Engineer: The target is the bacterial arsenical resistance operon transcriptional repressor ArsD: MKKILIYDPAMCCASGVCGPEVDPLLPRFAGMLAQLEGQGVEVERYNLAQQPIAFAQNTDVRAVLEKEGPEALPLIYIDGELVMQGRYPEMEERGAWVKQARQATAEISSE

The starting nanobody, numbered sequentially along its chain, is: QVQLQESGGGLVQPGGSLRLSCAASGTISKYSLLGWYRQAPGKERELVASIFGDGYTNYAESVEGRFTISRDNVKNTLYLQMNSLKPEDTAMYYCRDILRDSWGQGTQVTVSS

This is the structural model for those sequences.
Amino acid sequence: MKKILIYDPAMCCASGVCGPEVDPLLPRFAGMLAQLEGQGVEVERYNLAQQPIAFAQNTDVRAVLEKEGPEALPLIYIDGELVMQGRYPEMEERGAWVKQARQATAEISSE
Amino acid sequence: QVQLQESGGGLVQPGGSLRLSCAASGTISKYSLLGWYRQAPGKERELVASIFGDGYTNYAESVEGRFTISRDNVKNTLYLQMNSLKPEDTAMYYCRDILRDSWGQGTQVTVSS
Repeated sequence: MKKILIYDPAMCCASGVCGPEVDPLLPRFAGMLAQLEGQGVEVERYNLAQQPIAFAQNTDVRAVLEKEGPEALPLIYIDGELVMQGRYPEMEERGAWVKQARQATAEISSE
Repeated sequence: QVQLQESGGGLVQPGGSLRLSCAASGTISKYSLLGWYRQAPGKERELVASIFGDGYTNYAESVEGRFTISRDNVKNTLYLQMNSLKPEDTAMYYCRDILRDSWGQGTQVTVSS
């Protein structure tokens, strides 16, 4: 794993669910990204409310939104391949991605 | 809540031109992703063109060079200029605010010799 790219939905929505508590999955995802970055993975993350132009500049992201609409977010790419849409990874999936990144950096030493 | 209404469709001969308009009932964000879609009889609805903010356009291969999408943020209006029309362009044309997933009612374009 050399690069992970994340396109996030807007965090506040029309429902007004912008409470003081963030879904625990989101802080754990951010923690996983920090861990990947510490392992030498390039981490690139865009939020629709903060960096909307980045969504337009990525033709694959734009095509997914044009076809499926905003419910397709988040979009998560690993090494240019779309690996997840519409949700964030659960604990098991996060563990697998961290392991995948370690194996890429240690590839020469164990085989 | 944004409501969208298309106009400007009609009957036109091959090689002719039409300009479609899509009026929005409220302010459209300059960072919105707006699009024109079409649905021909017996086919699925397909993207024709999209425009993001003030400058990032995308076109279906079948219409590139013939159609031009544009927007007027003051008038809250999306446009589709259609030139060199062909019979295969015959469809119901819809405008969409893609990120809000809002659709207009549609306007018919018929290209026949």

Analyst: Every structure and outcome here is a prediction, and none rests on measurement.

Engineer: The first candidate is Y56L in the binder's CDR2. The starting design has no reliable pose, so Y56 has no assignable partners. Is the mutation predicted to weaken binding?

Analyst: Yes, it gives a weaker modelled binder. The pose stays uncertain, so contacts cannot explain the cost of trading an aromatic ring for leucine. The starting design remains the incumbent.

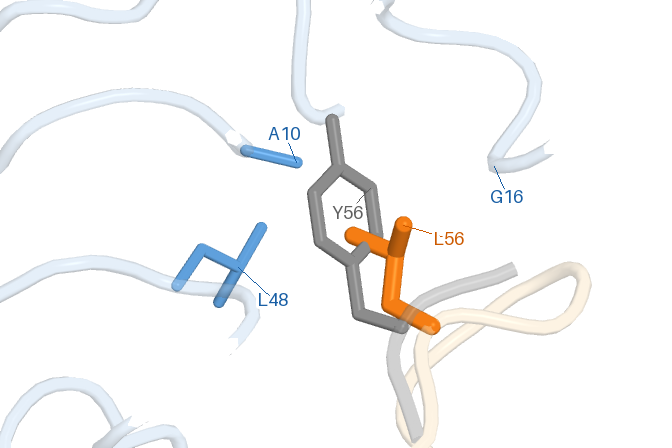
Y56L near target A10, G16 and L48, with the old binder laid onto the new pose, the old side chain gray, the new one orange and target residues blue. Dashes in these pictures mark polar contacts in a single prediction; the text follows the consensus of the predictions, so the two can differ.

Engineer: S50T adds a methyl group to another CDR2 residue without defined contacts. Is predicted binding tighter or looser?

Analyst: Looser, so S50 stays. Threonine keeps the hydroxyl and might fit less easily, but there is no dependable pose to check.

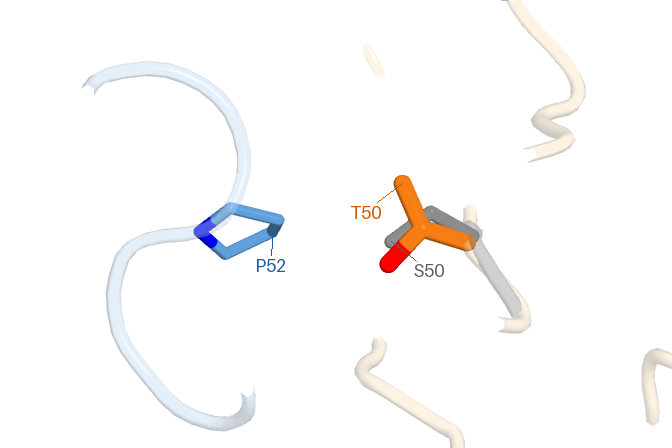
S50T near target P52, with the old binder laid onto the new pose.

Engineer: In CDR3, L99's partners are equally uncertain. Is the binder improved by L99F?

Analyst: It appears not; the prediction hardly changes. The larger hydrophobic side chain does not settle the pose, and the incumbent stands.

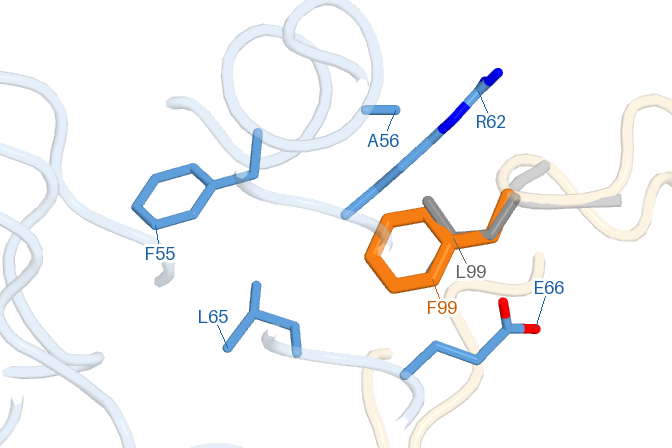
L99F near target F55, A56, R62, L65 and E66, with the old binder laid onto the new pose.

Engineer: Does L33I, at a CDR1 leucine with no established contacts, bring stronger predicted binding?

Analyst: No, computed binding weakens, and L33 is kept. Isoleucine branches closer to the backbone, but with the complex still unresolved, the cause is unclear.

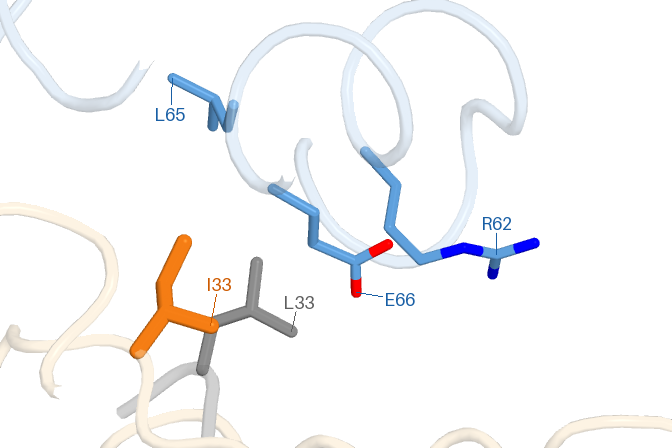
L33I with target R62, L65 and E66.

Engineer: F52W enlarges a CDR2 ring whose partners are also unknown. How does modelled binding shift, if at all?

Analyst: It shifts downward, so the mutation is dropped. Extra bulk may be unwelcome here, though no trustworthy pose emerges to show that.

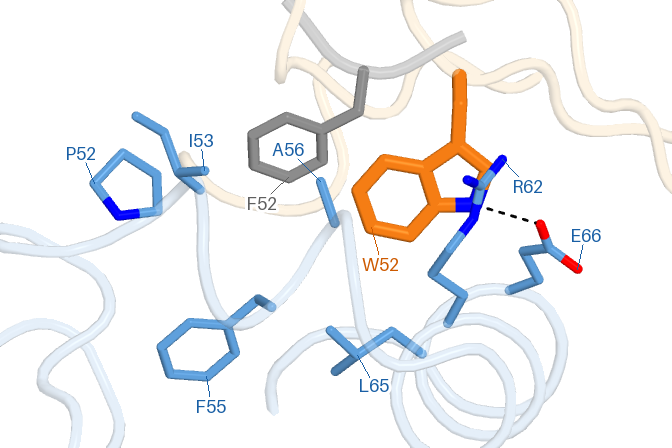
F52W with target P52, I53, F55, A56, R62, L65 and E66.

Engineer: Y31D replaces a CDR1 tyrosine, again without assignable contacts. Is this expected to be a weaker binder?

Analyst: Not weaker; far stronger in the prediction, and it becomes the incumbent. A well-defined pose appears, with D31 against P52 and I53 on a target helix. No salt bridge to D31 is seen, so the gain may owe more to removing a bulky ring than to adding charge.

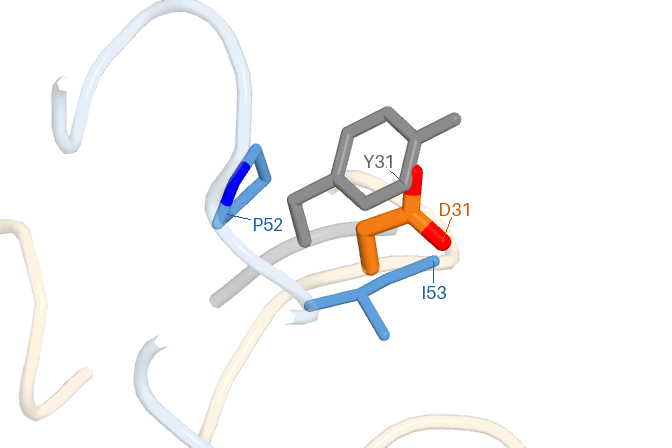
Y31D with target P52 and I53.

Engineer: In this new incumbent, CDR3's R96 hydrogen-bonds to the backbone of target E66. Is R96H predicted to bind more tightly or more loosely?

Analyst: Much more loosely, so R96 stays. The pose becomes unreliable. Histidine is shorter and mostly neutral, and probably cannot reach the backbone carbonyl as arginine does.

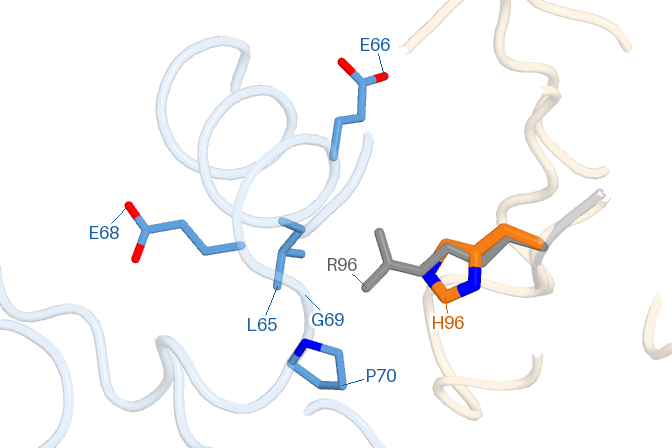
R96H laid onto the earlier design's pose, with target L65, E66, E68, G69 and P70.

Engineer: The binder's S50 now hydrogen-bonds to target R62 and E66. Does S50F improve the design?

Analyst: It appears not; predicted binding worsens sharply, and no convincing pose remains. Phenylalanine removes the hydroxyl and puts a large nonpolar ring beside charged residues. Given threonine's earlier setback, small size probably matters along with polarity. We keep serine.

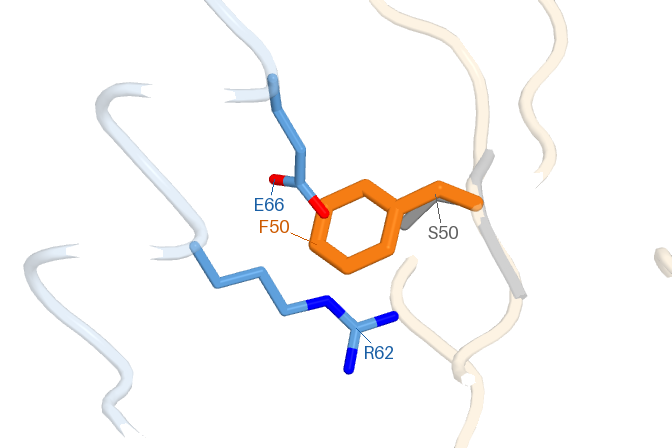
S50F laid onto the earlier design's pose, with target R62 and E66.

Engineer: N58 in CDR2 also hydrogen-bonds to target E66. Does N58G strengthen modelled binding?

Analyst: No, it weakens greatly in the model, and the incumbent holds. The binder no longer has a definite placement. Glycine has no amide side chain to offer the glutamate, and its flexibility may loosen this stretch as well.

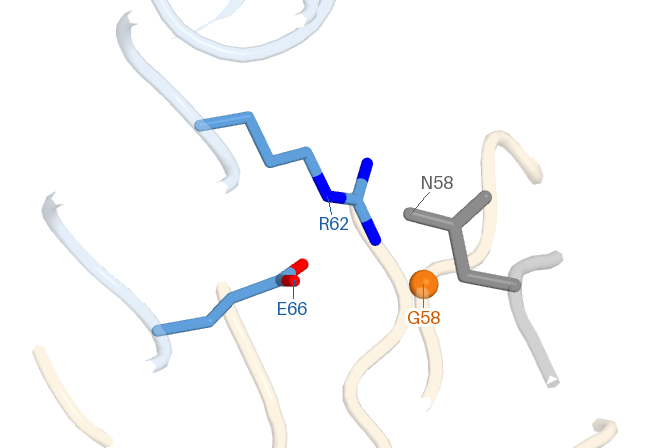
N58G with target R62 and E66.

Engineer: The binder's F52 rests against target P52, I53 and A56. Which way does predicted binding move with F52G?

Analyst: Upward, so F52G joins Y31D in the incumbent. G52 only grazes target R62, but the binder's L99 gains contact with target P52. Removing the ring may let the loops settle better against the helix, which would fit tryptophan's poor showing. A side chain can make contacts and still be a net cost.

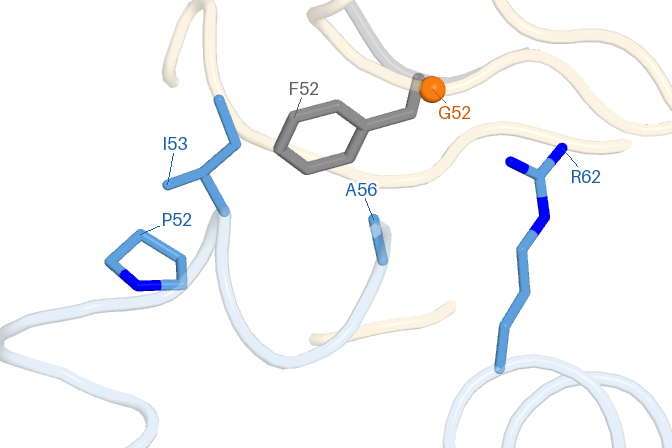
F52G with target P52, I53, A56 and R62.

Engineer: I98 in CDR3 lies against target L65 and E66. Does I98L make a weaker binder in the model?

Analyst: Yes, a far weaker one, without a credible pose, so I98 is retained. The two side chains are equal in size and similarly hydrophobic, which suggests that isoleucine's branching matters, either for the fit or for the loop's shape.

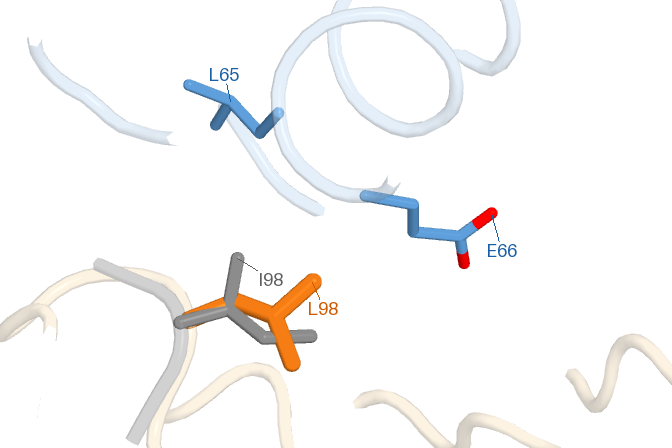
I98L with target L65 and E66.

Engineer: L99 now touches target L48 and P52. Is L99F, made on this incumbent, a tighter or looser predicted binder?

Analyst: Tighter, and it is carried forward. F99 keeps both partners and also reaches target F55 and L65, so the ring seems to fill a hydrophobic patch more completely. The same mutation made no real difference in the starting design; its value apparently depends on the rest of the binder sitting suitably.

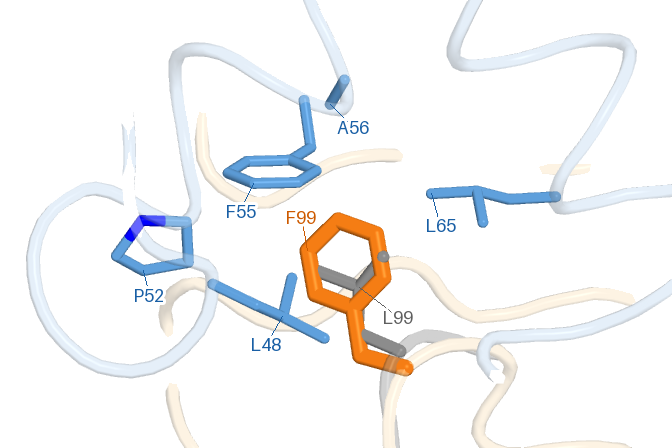
L99F with target L48, P52, F55, A56 and L65.

Engineer: D101 in CDR3 sits against target P70. Is D101I an improvement?

Analyst: Apparently not; computed binding worsens, and D101 stays. I101 merely brushes target P70 and E71, while the binder's R96 loses its hydrogen bond to the backbone of target E66. The aspartate may help position that arginine, a job a hydrophobic residue would do poorly.

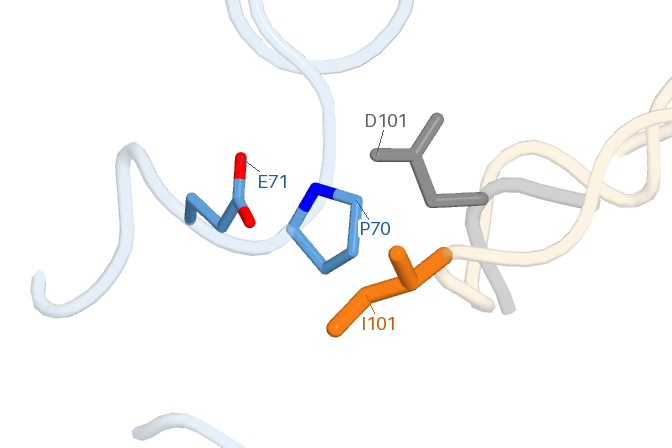
D101I with target P70 and E71.

Engineer: D31Y restores the original tyrosine where the binder's aspartate meets target P52 and I53. Does stronger predicted binding result?

Analyst: No, predicted binding falls steeply and the pose is uncertain again. Even with G52 and F99 in the binder, tyrosine is poorly tolerated, perhaps because it crowds the helix. D31 remains.

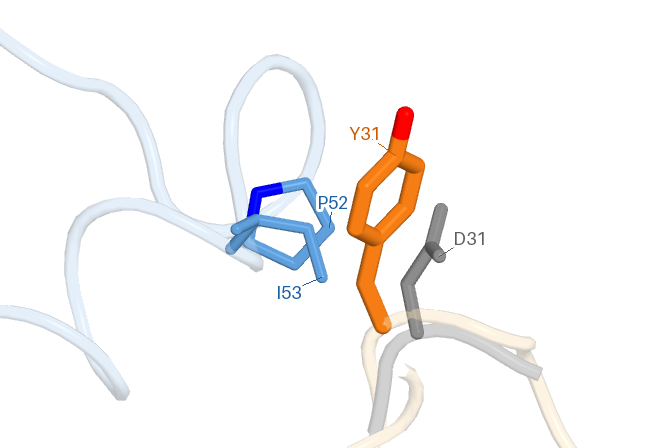
D31Y laid onto the earlier design's pose, with target P52 and I53.

Engineer: The binder's F99 contacts target L48, P52, F55 and L65. How does F99Q shift expected binding?

Analyst: Far downward in the prediction, so F99 is kept. Q99 still touches L48 and forms a hydrogen bond to the backbone of P52, but it loses F55 and L65. That polar bond seems a poor exchange for covering a hydrophobic surface.

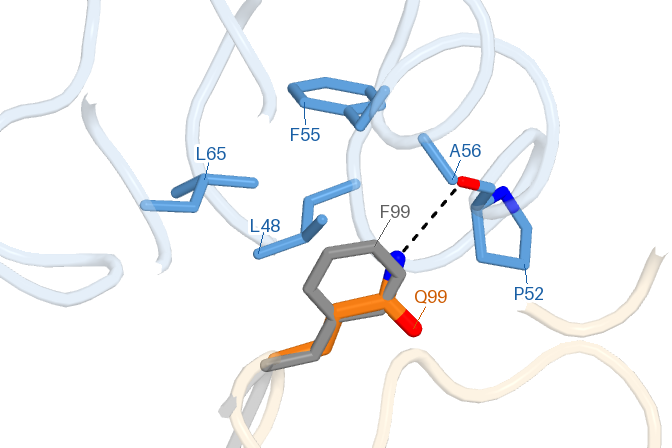
F99Q with target L48, P52, F55, A56 and L65.

Engineer: The binder's G52 makes only glancing contact with target A56 and R62. Does G52D weaken predicted binding?

Analyst: Not weaker, just about equivalent, so the incumbent is unchanged. D52 presses against both residues and forms a salt bridge with R62. The cost of stripping water from the charges may cancel the benefit, though the contacts alone do not settle this.

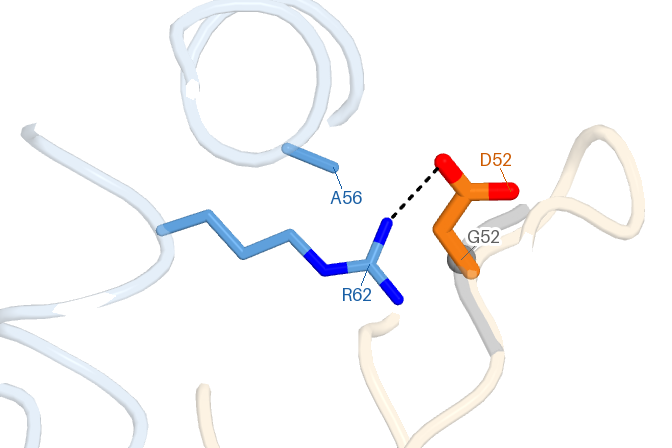
G52D with target A56 and R62.

Engineer: Which design comes out best overall?

Analyst: The one carrying Y31D, F52G and L99F, which has a confidently modelled interface and is predicted to bind far better than the start: QVQLQESGGGLVQPGGSLRLSCAASGTISKDSLLGWYRQAPGKERELVASIGGDGYTNYAESVEGRFTISRDNVKNTLYLQMNSLKPEDTAMYYCRDIFRDSWGQGTQVTVSS

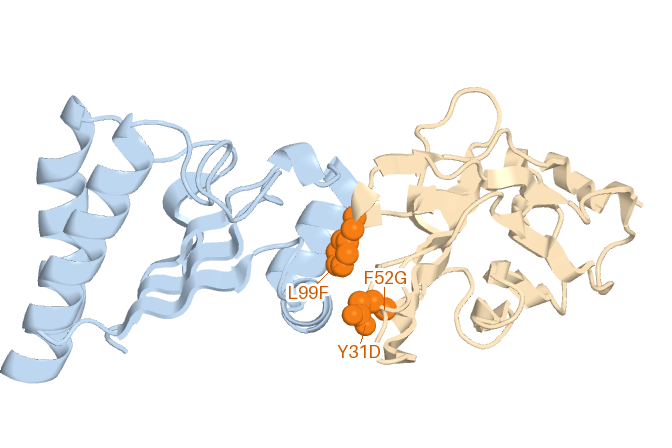
The whole final complex, with the target pale blue, the binder pale orange and the side chains that differ from the start as orange spheres.

Engineer: What does this target want from a binder?

Analyst: The predictions favor hydrophobic packing beside a polar network. Binder position 99 does best with phenylalanine covering target L48, P52, F55 and L65. Next to it, position 98 prefers isoleucine to leucine against L65 and E66.

The network centers on target R62 and E66. It favors a small serine at binder position 50, asparagine at 58 and a long arginine at 96, probably supported by D101. In the final model, the binder's Y56 also makes a backbone hydrogen bond with R62, and L33 lies against that arginine. Framework Y37 bonds to the backbone of E66, framework L47 touches E66, and CDR2's D54 contacts target I53 and bonds to Q57. Those last three binder positions are not varied, so their importance is untested.

Near target P52, I53 and A56, the predictions favor compact binder residues: aspartate at 31, and glycine or aspartate at 52. They argue against aromatic rings at 31, 50 and 52, glutamine at 99, and removing the side chains that hydrogen-bond to target E66.